The target was an amino acid-binding protein from Spirochaetota.

Target sequence, numbered sequentially: MTIKELSIFVQNKKGKLAAISRLMGENEINIRAFNMQDTAEGYGIFRLIVDYTEKAREILQANHFTVSETEVAALALPDKPNALYNLLNLFAENGLNVEYIYAGANSVVMIKLDDPNKAGQILQKEGLPLINNTLKI

Starting nanobody binder, numbered the same way: QVQLQESGGGLVQPGGSLRLSCAASGDTSKALARGWYRQSPGKQRELVATIAISGSTRHVYSVKGRFTISRENAKNAWYLQMNSLKPEDTGVYYCHALFPTGRKSWGQGTQVTVSS

Structure prediction before any mutation:
Amino acid sequence: MTIKELSIFVQNKKGKLAAISRLMGENEINIRAFNMQDTAEGYGIFRLIVDYTEKAREILQANHFTVSETEVAALALPDKPNALYNLLNLFAENGLNVEYIYAGANSVVMIKLDDPNKAGQILQKEGLPLINNTLKI
Amino acid sequence: QVQLQESGGGLVQPGGSLRLSCAASGDTSKALARGWYRQSPGKQRELVATIAISGSTRHVYSVKGRFTISRENAKNAWYLQMNSLKPEDTGVYYCHALFPTGRKSWGQGTQVTVSS
């Protein structure tokens, strides 16, 4: 019910996002979605959805980047008014907290929820258009 | 949420050594980075050293060669060995953990004072 996301710890951020992006391209890895969270302490978390997650993780580690894998829900969101509101309100009505959310290509959103078991039940019950393969994003 | 507790601070003469310890009450195995920050009087809190989930370490230039971050995964703890201390190292030292969700945990801080 989830896909894998790479979370990359970035310090002294000048040029680091470009370097990470270059490494992906040099190794024939396509970035399907991304997010950058800046923090107040001078570092950030760069999040990637890629087509070949394990290969990307190994390359990043070999190049001395701090990286972790996280599981997120990926949903095809209709491109029309209230689509995002309806999704977020569904989570709110069921007591789910969205820890973070970001958009990818093709109207896909990536969502990290605070209670994955409850989230999985609600997403299945509502018949939401989950995507379980990064190659299809 | 993970709770962090520092220990090992104190008063020391220039050239002396201290070892700071951070004990975590919960699981830090998923943390992207665990580290140490410090806040000198009248200055902003600054990074000192980090240790990644892989074990790779990074130290800021001002402490490189003098401070060493390390960890004991079995004890869910990490440490800062501080050697050749200078008056400029005086400040409150905080241990810190960063998780992939962006959540952060901070200790309460331990005072390090380097003076003659």

All structures and binding effects described here were computed predictions, not measurements.

## Mutant 1: positions 52 and 99

Ala52Leu with Phe99Gly was predicted to weaken binding greatly relative to the starting design, the first reference. Binder Ala52 in CDR2 had rested against target Thr66, while Phe99 in CDR3 had only grazed target Ile45. The mutant could not be placed reliably on the target, so the cause remained unclear.

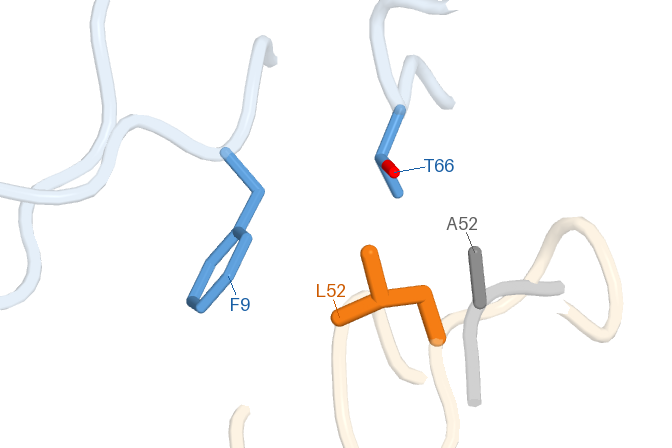
Ala52Leu near target Phe9 and Thr66, with the old side chain gray, the new one orange and target residues blue. In every panel, a dashed line is a polar contact in that particular model; some don't hold up in repeat predictions, and the text doesn't count them.

## Mutant 2: positions 32 and 59

With Leu32Tyr and His59Val, recognition of the target was expected to improve greatly, and this mutant became the reference. In CDR1, Tyr32 kept leucine's packing against target Phe9 and Ile45 and added hydrogen bonds to target Ser7 and Ser68. The binder shifted, and its framework Tyr37 gained a hydrogen bond to target Glu41. Position 59 made no lasting contact in either form, so an aromatic ring lying across the target's strands seemed the likelier cause.

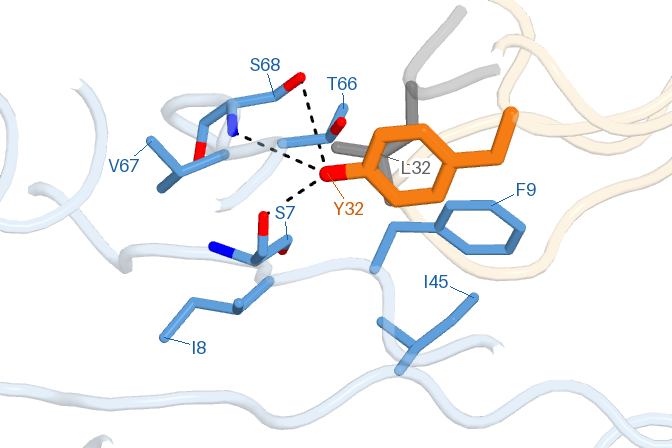
Leu32Tyr among target Ser7, Phe9, Ile45 and Ser68.

## Mutant 3: positions 53 and 101

In the Ile53Asn and Thr101Met mutant, predicted recognition was much poorer. Binder Ile53 had lain against target Phe9 and Thr66, and the backbone of binder Thr101 had hydrogen-bonded to target Arg47. No dependable complex emerged, although polar asparagine was plausibly a poor partner for a phenyl ring.

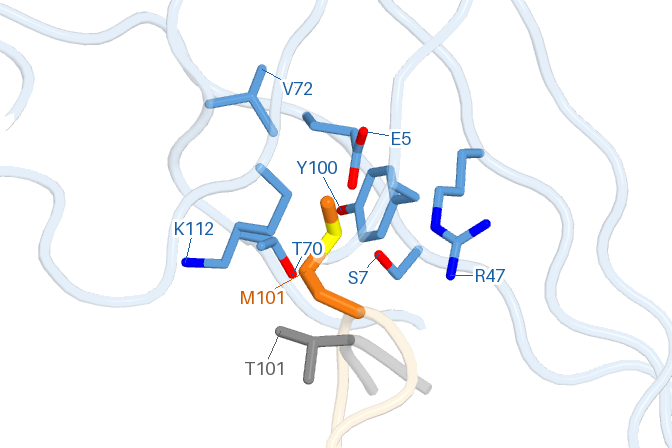
Thr101Met, overlaid on the earlier pose, near target Arg47 and Thr70.

## Mutant 4: positions 32 and 53

If Tyr32Leu and Ile53Ser were made, the model indicated, binding would probably be severely compromised. Leu32 still covered target Phe9 and Ile45 but lacked tyrosine's hydrogen bonds. The small Ser53 gave up isoleucine's packing against target Phe9 and Thr66, and the binder shifted. Shrinking both side chains may have left this patch poorly filled.

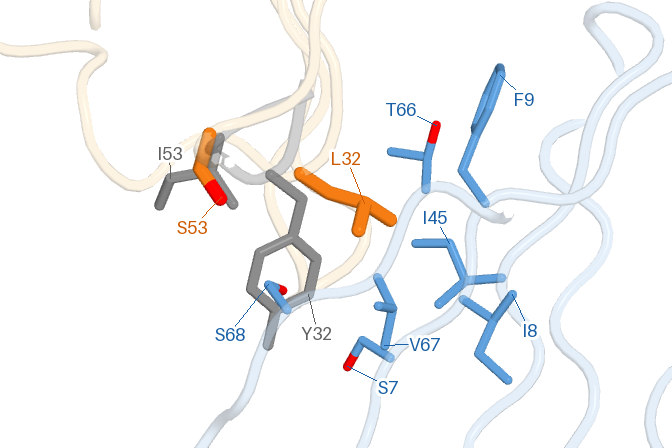
Tyr32Leu and Ile53Ser near target Phe9, Ile45 and Thr66, with the old binder overlaid on the new pose.

## Mutant 5: positions 32 and 58

For Tyr32Leu with Arg58Glu, computed binding strength seemed far lower than for the reference. The binder moved, leaving Leu32 against target Ile45 alone. Binder Arg58 had hydrogen-bonded to the backbone of target Glu41, whereas Glu58 merely brushed target Gln11 and Asn12. A carboxylate cannot replace arginine as a hydrogen-bond donor, which may have added to the loss.

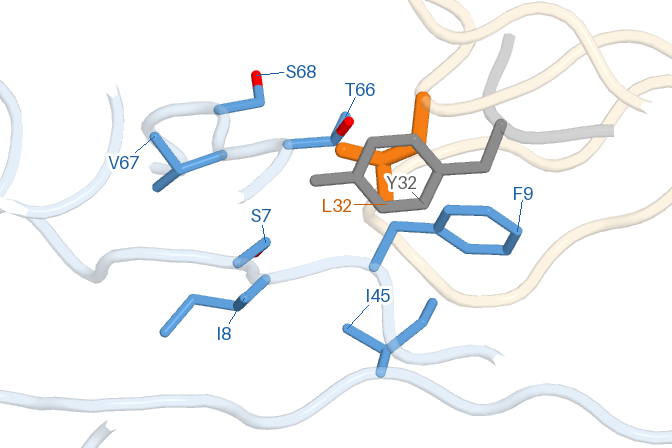
Tyr32Leu beside target Ser7, Phe9, Ile45 and Ser68.

## Mutant 6: positions 53 and 56

Ile53Phe with Ser56Gly was predicted to weaken binding sharply. Binder Ser56 had only skimmed target Gln11 and Tyr43, and the mutant found no convincing position. A rigid ring might not have fitted where isoleucine met target Phe9 and Thr66, or glycine might have loosened CDR2.

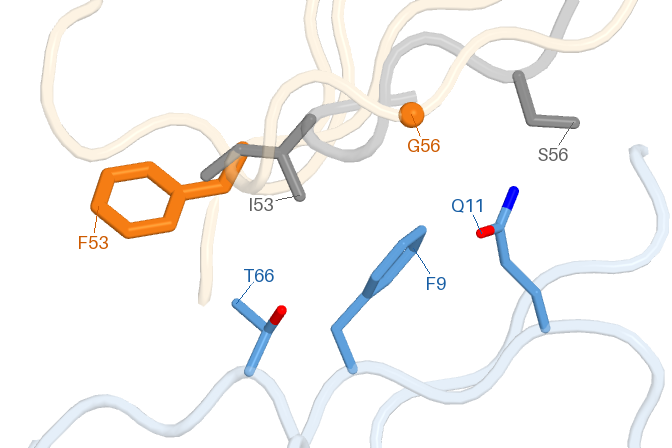
Ile53Phe and Ser56Gly with target Phe9, Gln11 and Thr66.

## Mutant 7: positions 53 and 99

With Ile53Leu and Phe99Asn, recognition was expected to deteriorate greatly, and the modelled complex was again unreliable. Leucine is about as hydrophobic as isoleucine but branches differently, so shape may have mattered against target Phe9. Alternatively, binder Phe99 may have supported CDR3 despite hardly reaching the target.

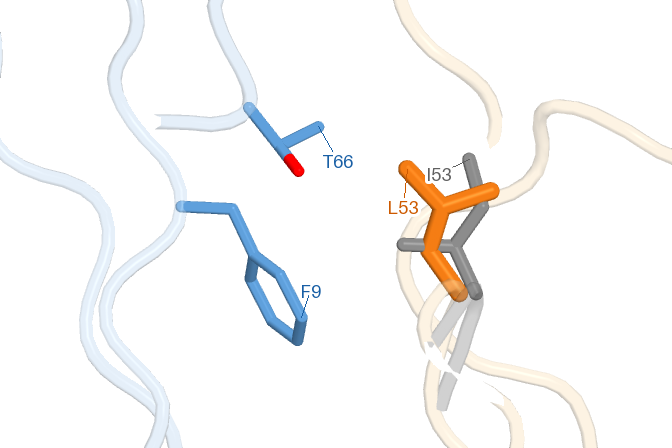
Ile53Leu, overlaid on the earlier pose, beside target Phe9 and Thr66.

## Mutant 8: positions 32 and 55

In the Tyr32Phe and Gly55Arg mutant, predicted recognition was better, and it replaced mutant 2 as the reference. Phe32 lost tyrosine's hydrogen bonds but packed against target Ser7, Phe9, Ile45, Thr66 and Ser68. This suggested that the ring mattered more than the hydroxyl, which is costly to remove from water. Neither Gly55 nor Arg55 engaged the target consistently, though an indirect contribution remained possible.

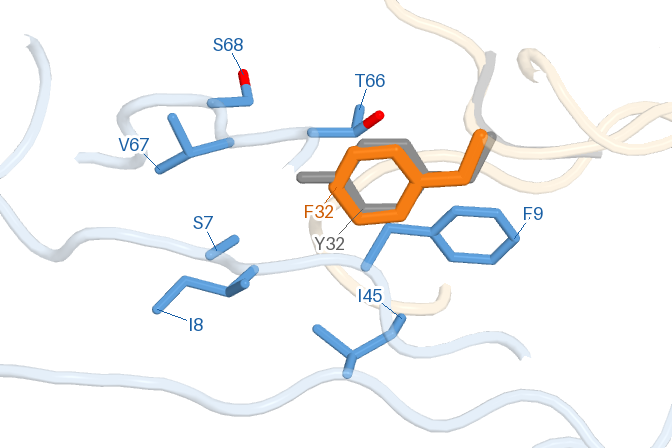
Tyr32Phe among target Ser7, Phe9, Ile45, Thr66 and Ser68.

## Mutant 9: positions 50 and 102

If Thr50Leu and Gly102Leu were made, modelled binding would probably be badly compromised. Binder Thr50 had nestled against target Glu41 and Tyr43, hydrogen-bonding to the latter, while binder Gly102 lay at the edge of target Gln37, Ile45 and Arg47. With no trustworthy placement for the mutant, a lost hydroxyl at 50 and crowding at 102 were only possibilities.

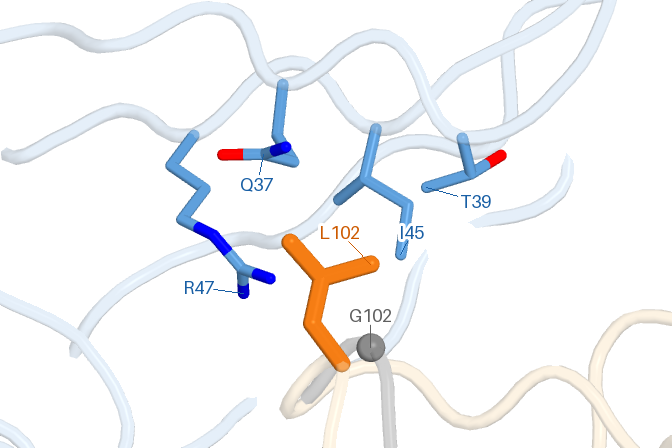
Gly102Leu near target Gln37, Thr39, Ile45 and Arg47.

## Mutant 10: positions 32 and 102

For Phe32Trp with Gly102Asp, predicted binding strength seemed far below that of the reference. Trp32 additionally reached target Ile8 and Val67, but binder Ile53 lost target Thr66. Asp102 hydrogen-bonded to target Gln37 while sitting near the likewise negative target Glu41, and the backbone bond to target Arg47 passed from binder Thr101 to Pro100. Repulsion or crowding may have outweighed the added contacts.

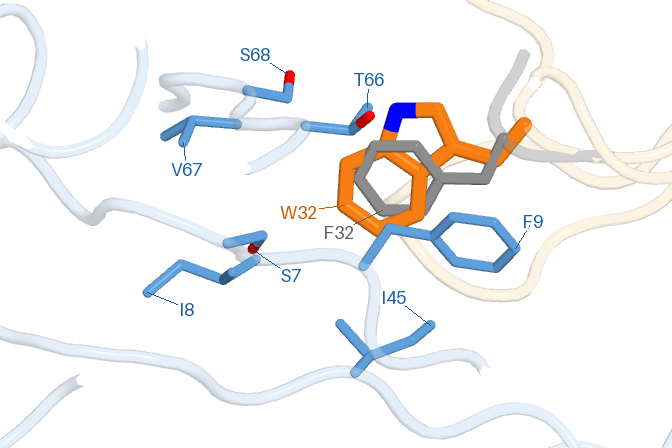
Phe32Trp among target Ile8, Phe9, Ile45, Thr66 and Val67.

## Mutant 11: positions 50 and 101

Thr50Met with Thr101His was predicted to weaken binding greatly. Methionine lacked a hydroxyl to offer target Tyr43, and histidine added bulk where binder Thr101 had met target Arg47 and Lys112. Either could have been responsible, since the new complex was too uncertain to interpret.

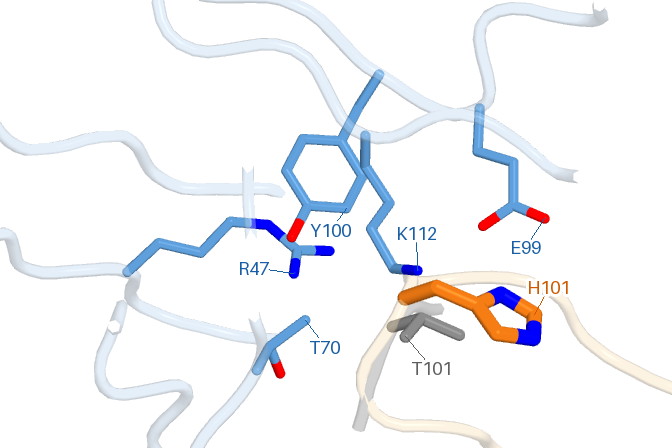
Thr101His near target Arg47, Tyr100 and Lys112.

## Mutant 12: positions 54 and 56

With Ser54Asp and Ser56Thr, recognition was expected to improve, and both substitutions were carried into a new reference. Asp54 hydrogen-bonded to Gln11 in a target loop, as serine had, and Thr56 still only brushed that residue. A carboxylate might accept a stronger hydrogen bond from glutamine's amide, but the unchanged contacts did not explain the gain.

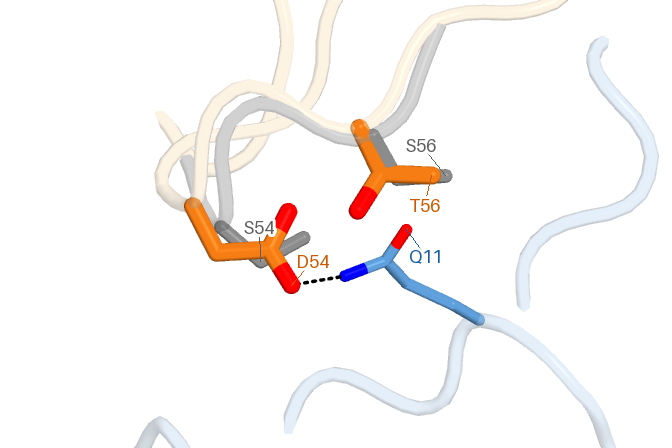
Ser54Asp and Ser56Thr beside target Gln11.

## Mutant 13: positions 32 and 53

In the Phe32Ser and Ile53Tyr mutant, computed recognition was far poorer. Of the broad target patch under Phe32, serine reached only Phe9. Tyr53 kept target Phe9 but lost Thr66, and binder Ala52 also came away from target Phe9. A ring at 53 apparently could not make up for removing the one at 32.

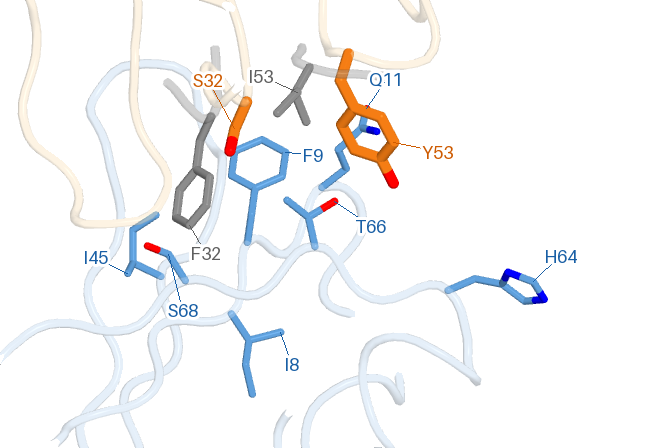
Phe32Ser and Ile53Tyr with target Phe9, Ile45, Thr66 and Ser68.

## Mutant 14: positions 50 and 56

If Thr50Ser and Thr56Asn were made, the prediction ran, binding would probably suffer greatly. Ser50 kept the hydrogen bond to target Tyr43 but no longer packed against target Glu41, and Asn56 stayed peripheral. Binder Ile53 also lost target Phe9, and Asp54 lost its bond to target Gln11. One or both branched threonines may have helped hold CDR2 in shape.

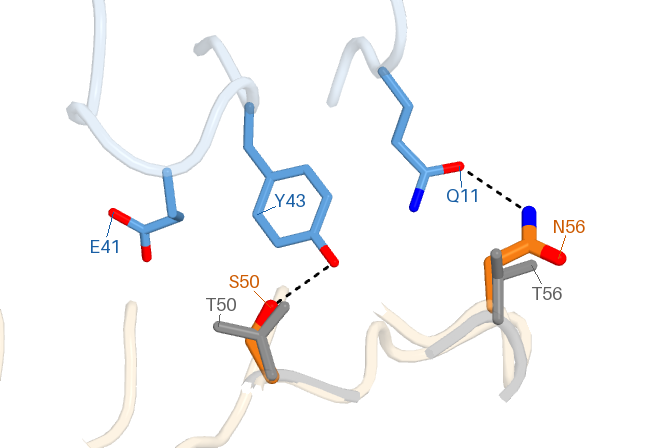
Thr50Ser and Thr56Asn with target Gln11, Glu41 and Tyr43.

## Mutant 15: positions 58 and 104

For Arg58Glu with Lys104Arg, modelled binding strength seemed much lower than for the reference. Binder Arg58 had hydrogen-bonded to the target backbone at Gln11 and Glu41 and leaned on target Tyr43, while binder Lys104 had formed a salt bridge with that same glutamate. No reliable arrangement was found, but introducing a negative charge near an acidic residue was a plausible cause.

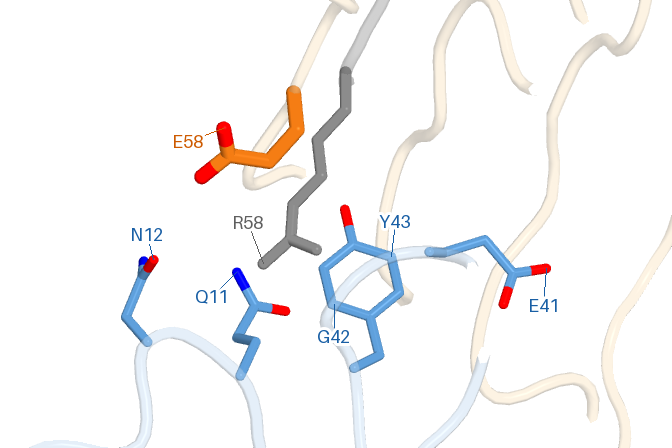
Arg58Glu near target Gln11, Glu41 and Tyr43.

## Mutant 16: positions 56 and 58

Thr56Ala with Arg58Tyr was predicted to weaken binding severely, and the binder's placement was uncertain. No negative charge was introduced this time, which hinted that losing arginine's reach, charge and hydrogen-bond donors was costly in itself. Replacing binder Thr56, which had scarcely met target Gln11, could also have contributed.

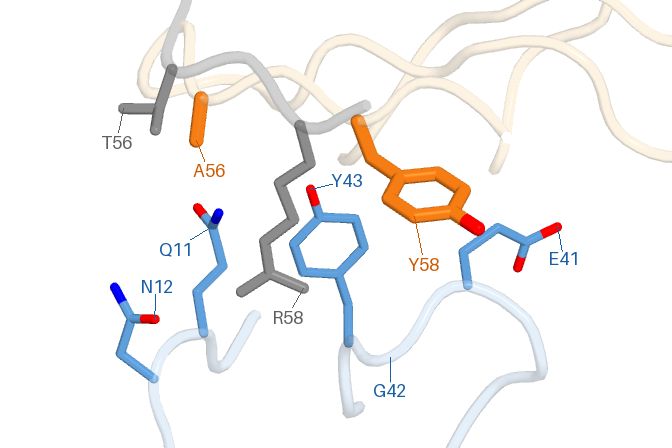
Arg58Tyr and Thr56Ala near target Gln11, Glu41 and Tyr43.

## The final design and the target's preferences

Mutant 12 was the best design, with predicted binding far better than at the start. It carried Leu32Phe, Ser54Asp, Gly55Arg, Ser56Thr and His59Val, and its interface was modelled with confidence.

Final sequence: QVQLQESGGGLVQPGGSLRLSCAASGDTSKAFARGWYRQSPGKQRELVATIAIDRTTRVVYSVKGRFTISRENAKNAWYLQMNSLKPEDTGVYYCHALFPTGRKSWGQGTQVTVSS

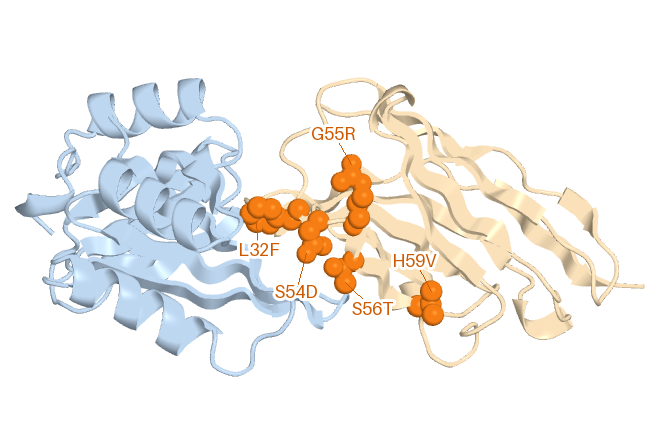
The whole final complex, with the target pale blue, the binder pale orange and side chains that differ from the start as orange spheres.

Because substitutions came in pairs, each preference was an inference. On the target's strands around Phe9, Ile45 and Thr66, the predictions favored a single aromatic ring at binder position 32, preferably phenylalanine, alongside isoleucine at 53. Around target Glu41 and Tyr43, they favored threonine at 50, offering both a hydroxyl and a methyl group, and arginine at 58 to reach the target backbone. Aspartate at 54 with threonine at 56 suited target Gln11.

Binder Tyr37, His96 and Lys104 supplied further polar partners for target Glu41. Binder Arg103 paired with target Glu99, and the backbone of binder Thr101 held target Arg47.

The predictions disfavored mutants with a smaller side chain or tryptophan at 32, an acid near target Glu41 at 58 or 102, or added bulk at 101 or 102. They also went against every mutant that replaced binder Thr50, Ile53, Arg58 or Phe99, even when the exchange looked conservative.